Researcher: A loop tyrosine sits at the heart of this site on a DUF1652 domain-containing protein, and the binder is an antibody Fv.

Target sequence: MFPLLQLCQIVESGFYPLSCTCTVNPDGSLRVTIIDPESGRVKLLITGVSTATLTSVRETANFIGELRTELKAGRRAFAG

Starting binder: VH: EVQLVQSGAEVKKPGSSVKVSCKASGGLSLLLGISWVRQAPGQGLEWMGGIKPINDETNYAQKFQGRVTITADESTSTAYMELSSLRSEDTAVYYCARPPFGKGSPESAFPSWGQGTLVTVSS VL: NFMLTQPHSVSESPGKTVTISCTRSSGSIRSNYVYWYQQRPGSAPTTVIYRNSERPSGVPDRFSGSIDSSSNSASLTISGLKTEDEADYYCQSARGDDFYLVFGGGTKLTVL

Computed backbone of the complex, before any changes:
Amino acid sequence: MFPLLQLCQIVESGFYPLSCTCTVNPDGSLRVTIIDPESGRVKLLITGVSTATLTSVRETANFIGELRTELKAGRRAFAG
Amino acid sequence: EVQLVQSGAEVKKPGSSVKVSCKASGGLSLLLGISWVRQAPGQGLEWMGGIKPINDETNYAQKFQGRVTITADESTSTAYMELSSLRSEDTAVYYCARPPFGKGSPESAFPSWGQGTLVTVSS
Amino acid sequence: NFMLTQPHSVSESPGKTVTISCTRSSGSIRSNYVYWYQQRPGSAPTTVIYRNSERPSGVPDRFSGSIDSSSNSASLTISGLKTEDEADYYCQSARGDDFYLVFGGGTKLTVL
Repeated sequence: MFPLLQLCQIVESGFYPLSCTCTVNPDGSLRVTIIDPESGRVKLLITGVSTATLTSVRETANFIGELRTELKAGRRAFAG
Repeated sequence: EVQLVQSGAEVKKPGSSVKVSCKASGGLSLLLGISWVRQAPGQGLEWMGGIKPINDETNYAQKFQGRVTITADESTSTAYMELSSLRSEDTAVYYCARPPFGKGSPESAFPSWGQGTLVTVSS
Repeated sequence: NFMLTQPHSVSESPGKTVTISCTRSSGSIRSNYVYWYQQRPGSAPTTVIYRNSERPSGVPDRFSGSIDSSSNSASLTISGLKTEDEADYYCQSARGDDFYLVFGGGTKLTVL
């Protein structure tokens, strides 16, 4: 099990070079925000993320991969 | 502290290939990515390409397209860069570099660099 | 694709302030974070500024980074110059949301 601070570091790093902010809510859940650094607009926001399933590198990598898939699936926001 | 340790210096003949390794130690796997950057004597830093295994993503600078192959072995936490069809102008120090992995730890919040591997191409 | 253009060299006296520019040729400098590296002869580069303006631990607060949208550039500013600051400095950004990096040509800083 990762310390919550380290878990947020891993999640943020998984989106480099994108701008990702991962914070801990008062209830211990995560808030993940991916921002277009030019406009400041939110590309993706997910909150209330349980850390109960984010207990290994592989589970955390899978979570990052799911978010990246959702980011790509928002095609109107990212289409040329 | 995160460390990137590269394989030793190599002397190669023109037309051959070289494969440089970069082992990550200190807590995180290569899932988040590794870049390869070279520096010829007296010249600037030149990005060659990078791999981001979590996304199954590999990208190469246009200059090296077709000559460079970057791979990663997560079981050994080791990335590799192979450059083929070597010429004398490929003589350089080759660095691996790790992207930042977050804001929480000061030592891990910014890119870190391997020690460099000198590759000399001479007849 | 775009280029990051730095001056080839800059020089200044000890105790003074120098600014090294990093100008993006197309698209906005704000599209991705800018990183700054210091490289002394014979050594691997080290990070002196990350995410536009943040300093790693151990980097003196006389190093600062900034972004200027009007000139489409990033700047590394070193105040209170010391002779040990003499090095090559590189800026780096990325081209989008994929793992593809762009480096500036580098700037040799001489402290006279």

Modeller: That is Tyr16, surrounded by H:Pro99, H:Pro100, L:Phe99 and L:Leu101 and hydrogen-bonded to L:Gln92. H: and L: mark the binder's heavy and light chains, target residues have no prefix, and numbering is sequential along each chain. All structures and binding effects here are computed, not measured.

Researcher: What does H:G104Y do to the interaction?

Modeller: It is predicted to loosen it greatly. H:Gly104, in CDR-H3, has no stable target contact, and the tyrosine candidate cannot be placed reliably, so contacts don't explain the loss.

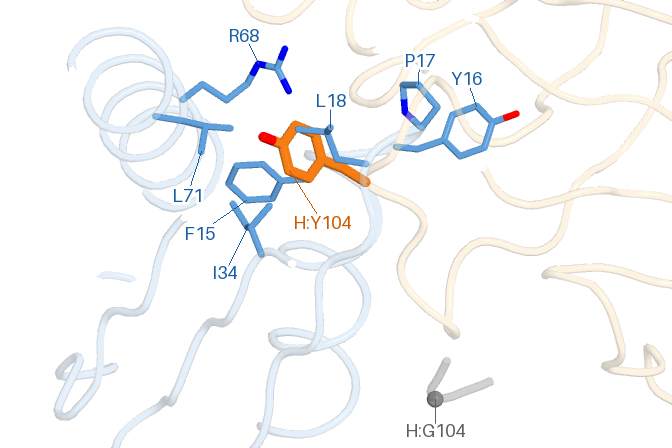
H:G104Y overlaid on the earlier pose, with the old residue gray, the new one orange and target residues, including Tyr16 and Pro17, blue. The close-ups each come from a single predicted structure, whose polar contacts are dashed; the text counts only contacts that most of the models share.

Researcher: Does H:G104S enhance binding?

Modeller: Yes, predicted binding improves. Serine brushes Leu5, Gln9 and Glu12, suggesting that a small polar group suits this helix face. The candidate becomes the baseline for further replacements.

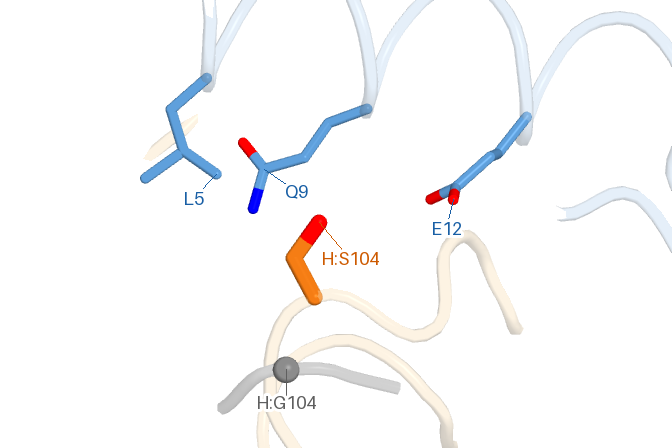
H:G104S near Leu5, Gln9 and Glu12, with the old binder overlaid on the new pose.

Researcher: Summarise the consequence of H:G102H.

Modeller: Greatly reduced predicted binding, so the baseline stays. H:Gly102 in CDR-H3 grazes Glu12. The loop may need glycine's compactness or flexibility, but the histidine candidate's placement is too uncertain to tell.

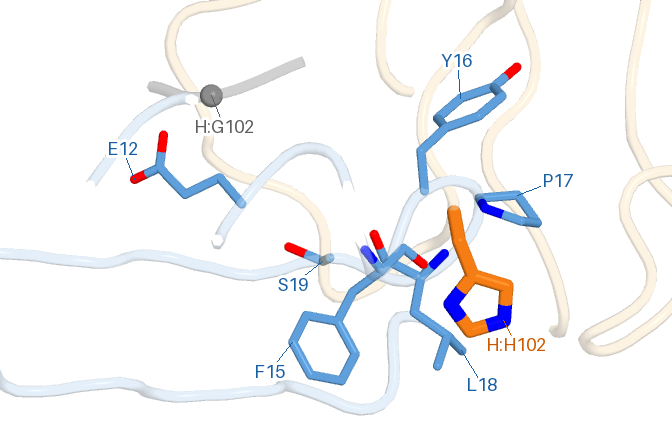
H:G102H overlaid on the earlier pose, with Glu12, Phe15 and Tyr16.

Researcher: What happens when the binder carries H:N55I+H:S105N?

Modeller: Binding is expected to improve, and both replacements join the baseline. In CDR-H2, H:Asn55 hydrogen-bonds to the Gly14 backbone, whereas isoleucine lies against Ile64 and Arg68, which both offer nonpolar surface. H:Asn105 just reaches Gln9, where serine has no steady partner. L:Asp97 loses its backbone hydrogen bond to Arg68. Neither replacement can be credited alone.

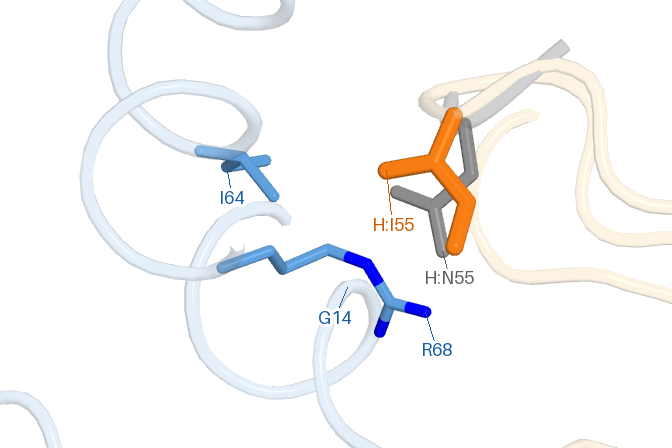
H:N55I with Gly14, Ile64 and Arg68.

Researcher: I only want candidates that improve binding. Does H:S104Y qualify?

Modeller: It doesn't; predicted binding drops steeply. In this baseline, H:Ser104 hydrogen-bonds to Glu12 through both backbone and side chain. Tyrosine instead rests against Leu5 and Thr23, and H:Lys52 loses its bond to the Ser13 backbone. The ring apparently cannot make up for that polar anchoring.

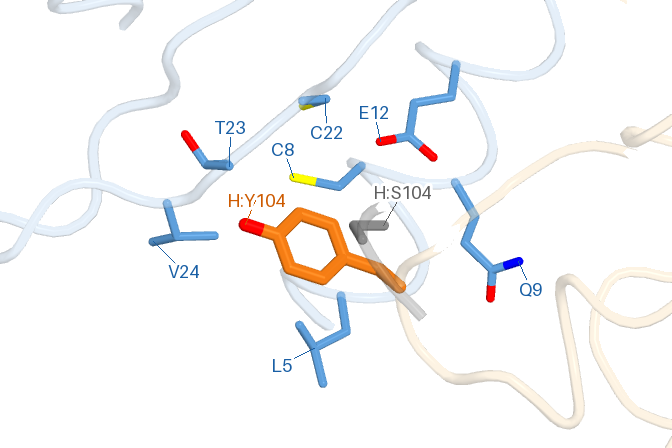
H:S104Y with Leu5, Glu12 and Thr23.

Researcher: What does H:F101T do to binding?

Modeller: It strengthens modelled binding and is carried forward. Either side chain at this CDR-H3 position meets Gln9, but with threonine, hydrogen bonds appear from the H:Gly102 backbone to Glu12 and from H:Ser108 to Gln9. Threonine may let the loop settle closer to the helix.

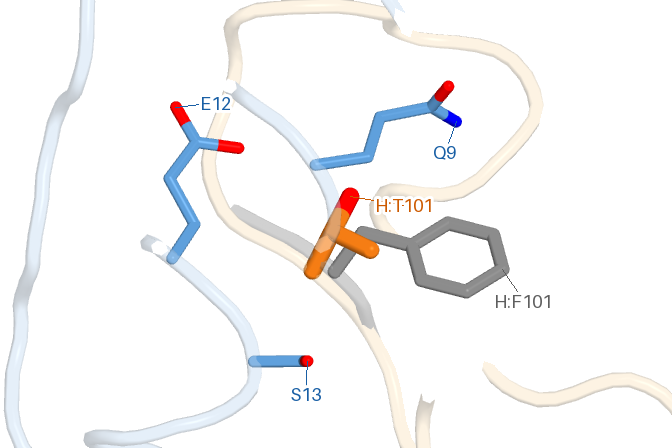
H:F101T with Gln9, Glu12 and Ser13.

Researcher: Say what L:Q92R does to the interaction.

Modeller: It loosens the predicted interaction sharply. Arginine keeps this CDR-L3 position's hydrogen bond to Tyr16, yet H:Leu31 leaves Ile10, H:Thr101 leaves Gln9, and the H:Lys52 bond to Ser13 goes. A longer, charged side chain may shift the heavy chain's seating.

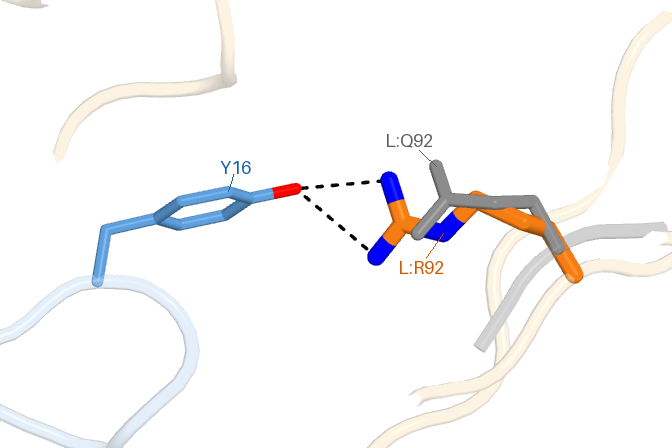
L:Q92R beside Tyr16.

Researcher: Does H:I55L enhance binding?

Modeller: No, computed binding is essentially unaltered, so isoleucine stays. Leucine retains Ile64 and Arg68 and adds Gly14, while H:Glu57 gains a salt bridge to Arg68. Either aliphatic residue seems adequate, and the extra contacts bring no evident benefit.

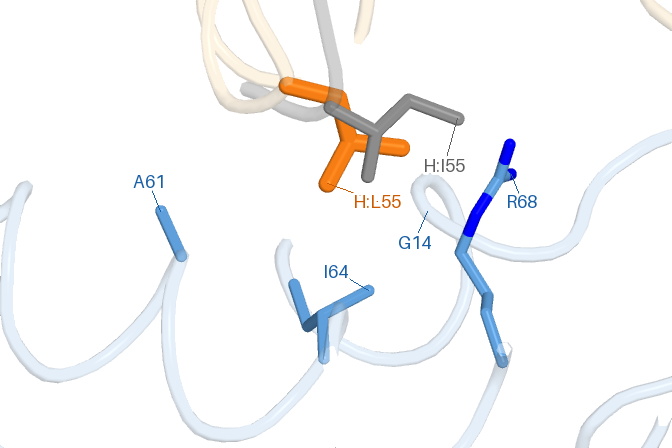
H:I55L with Gly14, Ile64 and Arg68.

Researcher: Sum up the effect of L:N32M.

Modeller: About the same predicted binding, and the baseline stands. Methionine turns a glancing CDR-L1 contact with Pro17 into a fuller one, but more nonpolar surface here seems to matter little.

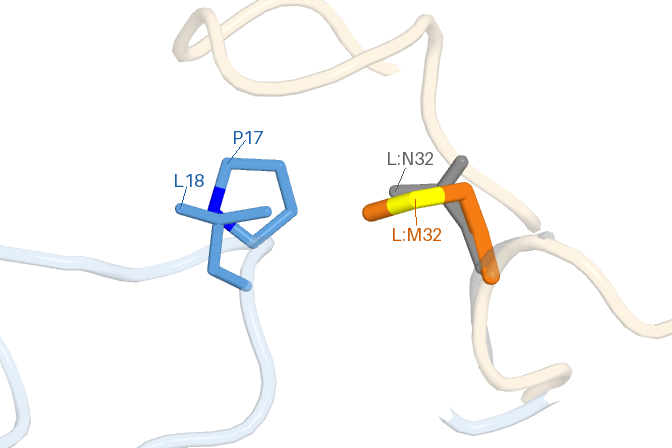
L:N32M with Pro17 and Leu18.

Researcher: What happens with H:P100I?

Modeller: Binding is expected to deteriorate badly. H:Pro100 lies against Tyr16, whereas isoleucine finds no lasting contact. H:Lys52 gains Gly14, but H:Thr101 loses Gln9 and H:Gly102 its bond to Glu12. Proline's rigid ring probably shapes CDR-H3 as well as cradling the tyrosine.

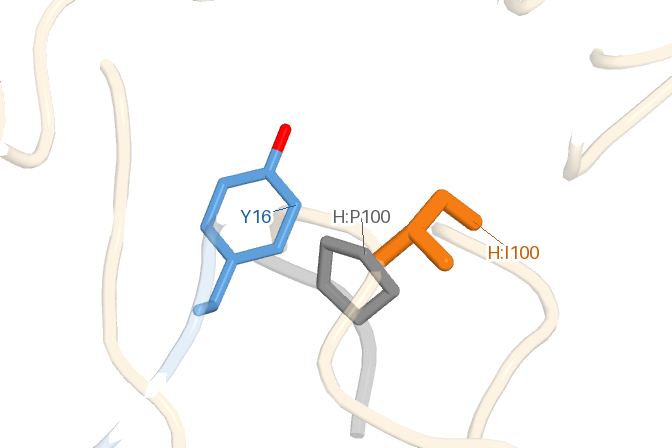
H:P100I beside Tyr16.

Researcher: Does H:G102Y qualify as an improvement?

Modeller: It doesn't; predicted binding goes down. The backbone bond to Glu12 survives and the ring adds contact with that residue, so the contacts don't explain it. Together with the histidine candidate, this suggests bulk is unwelcome here.

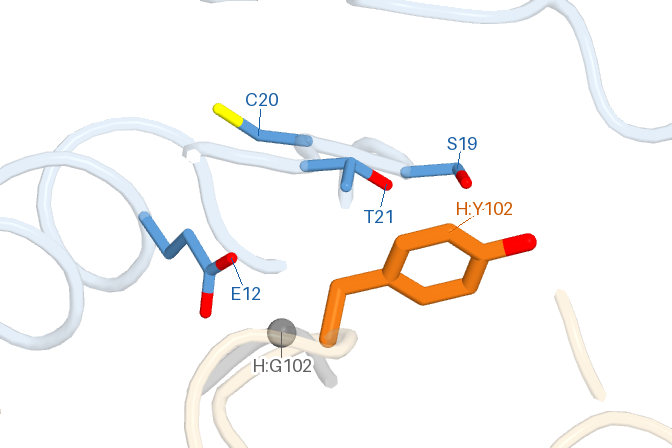
H:G102Y with Glu12, Ser19, Cys20 and Thr21.

Researcher: What does H:L28Y do to binding?

Modeller: It strengthens predicted binding and enters the baseline. In CDR-H1, leucine touches Gln6, Gln9 and Ile10, while tyrosine meets Gln6 and Phe2. Aromatic contact near the target's N-terminus may outweigh the lost contacts, including that of H:Thr101 with Gln9.

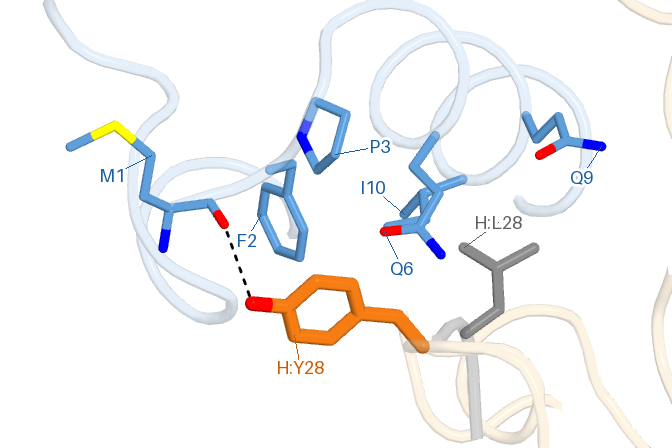
H:L28Y with Phe2, Gln6, Gln9 and Ile10.

Researcher: How does L:Y35R affect the interaction?

Modeller: The modelled interaction becomes far looser. L:Tyr35 in CDR-L1 only skims Tyr16, and arginine holds no target contact. H:Thr101 gains Ser13, but H:Asn105 loses Leu5 and H:Ser108 its bond to Gln9. The binder's tyrosine may therefore work by supporting CDR-H3.

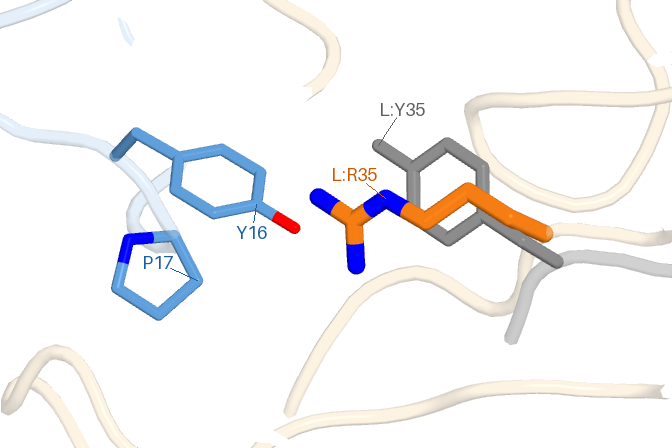
L:Y35R with Tyr16 and Pro17.

Researcher: Does L:A94W enhance binding?

Modeller: No, it reduces predicted binding. Alanine in CDR-L3 sits against Pro17, and tryptophan reaches Tyr16 too. Although H:Glu57 gains a salt bridge to Arg68, hydrogen bonds vanish from L:Gln92 to Tyr16, L:Tyr33 to Ser19 and H:Lys52 to Ser13. The large ring probably crowds a close fit.

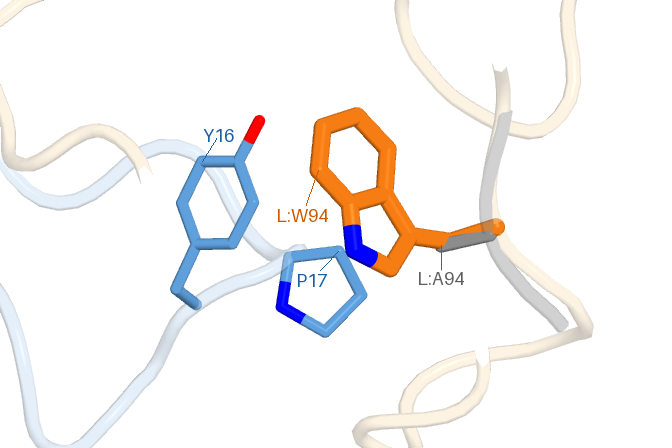
L:A94W with Tyr16 and Pro17.

Researcher: Summarise the consequence of H:I54Y.

Modeller: Much weaker computed binding. H:Ile54 in CDR-H2 nestles among Ile10, Ala61 and Ile64, while tyrosine meets Val57 instead, probably being too large for that hydrophobic patch. H:Asn105 also loses Leu5. A new hydrogen bond from H:Tyr28 to Gln6 and a salt bridge from H:Glu57 to Arg68 do not compensate.

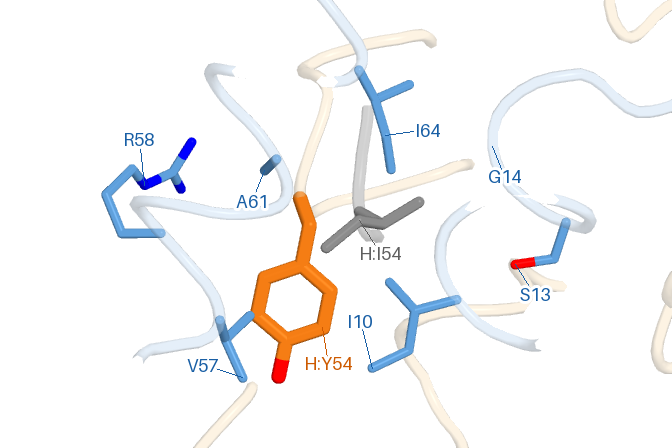
H:I54Y with Ile10, Val57, Ala61 and Ile64.

Researcher: What happens when the binder carries H:T101A?

Modeller: Binding is expected to deteriorate. Threonine now only grazes Gln9 and Glu12, while alanine sits more closely against Gln9 and Ser13, so direct contacts offer no explanation. Threonine's branched, polar side chain may help hold the loop's shape.

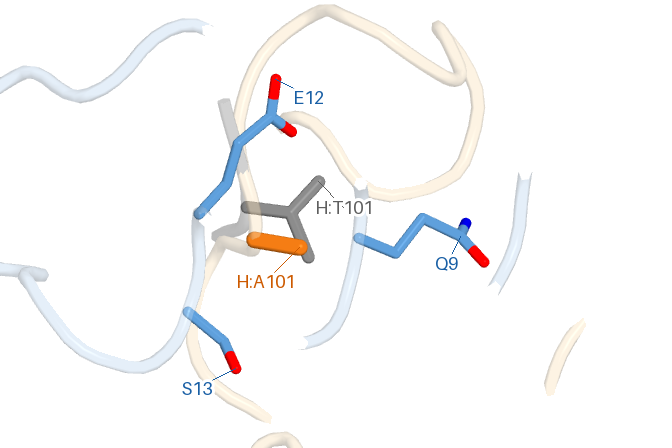
H:T101A with Gln9, Glu12 and Ser13.

Researcher: Does H:K103Y+H:N105T qualify as an improvement?

Modeller: It doesn't; predicted binding falls. H:Tyr103, like lysine, only brushes Glu12, Cys20 and Thr21. H:Thr105 keeps asparagine's Leu5 contact and hydrogen-bonds to Gln9 instead of simply resting against it. H:Thr101 gains Ser13, while H:Leu31 loses Ile10. That hydrophobic loss may matter, but neither replacement can be blamed alone.

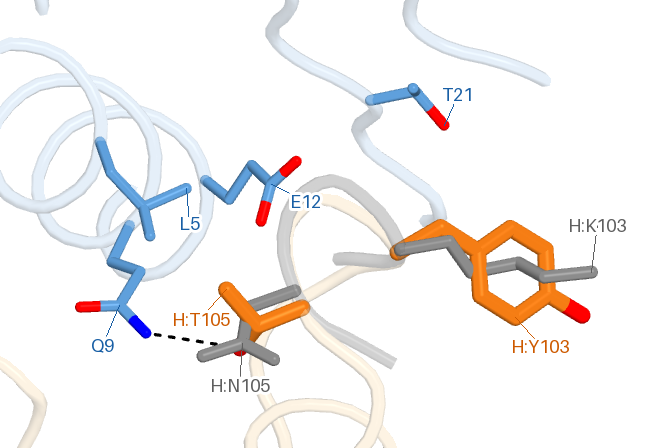
H:K103Y+H:N105T with Leu5, Gln9, Glu12 and Thr21.

Researcher: Which candidate is best overall?

Modeller: The one carrying H:L28Y+H:N55I+H:F101T+H:G104S+H:S105N. It is predicted to bind far better than the start, and its interface is modelled with confidence.

Its sequence: VH: EVQLVQSGAEVKKPGSSVKVSCKASGGYSLLLGISWVRQAPGQGLEWMGGIKPIIDETNYAQKFQGRVTITADESTSTAYMELSSLRSEDTAVYYCARPPTGKSNPESAFPSWGQGTLVTVSS VL: NFMLTQPHSVSESPGKTVTISCTRSSGSIRSNYVYWYQQRPGSAPTTVIYRNSERPSGVPDRFSGSIDSSSNSASLTISGLKTEDEADYYCQSARGDDFYLVFGGGTKLTVL

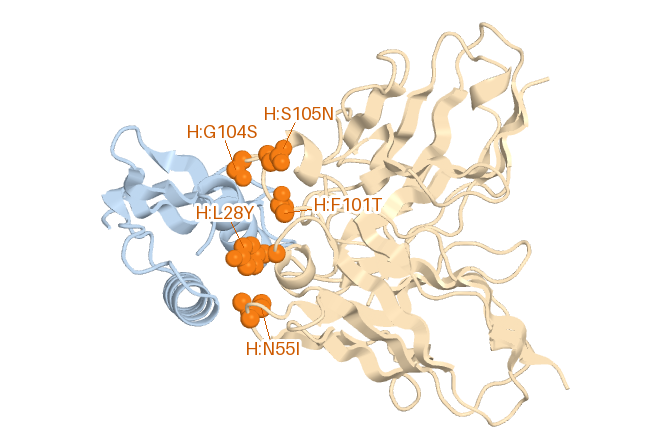
The final complex, with the target pale blue, the binder pale orange and side chains that differ from the start as orange spheres.

Researcher: What does this target want from a binder?

Modeller: Around Tyr16 and Pro17, the predictions favor a snug enclosure: rigid H:Pro100, neutral hydrogen-bonding L:Gln92, small L:Ala94 and aromatic L:Tyr35. Along Gln9 and Glu12, they favor a compact, polar CDR-H3, with H:Gly102 and H:Ser104 bonding to Glu12, H:Ser108 bonding to Gln9, and threonine preferred to phenylalanine or alanine at H:101.

The hydrophobic surface around Ile10, Ala61 and Ile64 appears to suit aliphatic side chains, with isoleucine at H:54 and isoleucine or leucine at H:55, while tyrosine at H:28 extends the interface to Phe2.

The predictions argue against bulky rings at H:54, H:102, H:104 and L:94, and against arginine at L:35 and L:92. They tend to disfavor an added contact when it costs the hydrogen bonds already holding the site.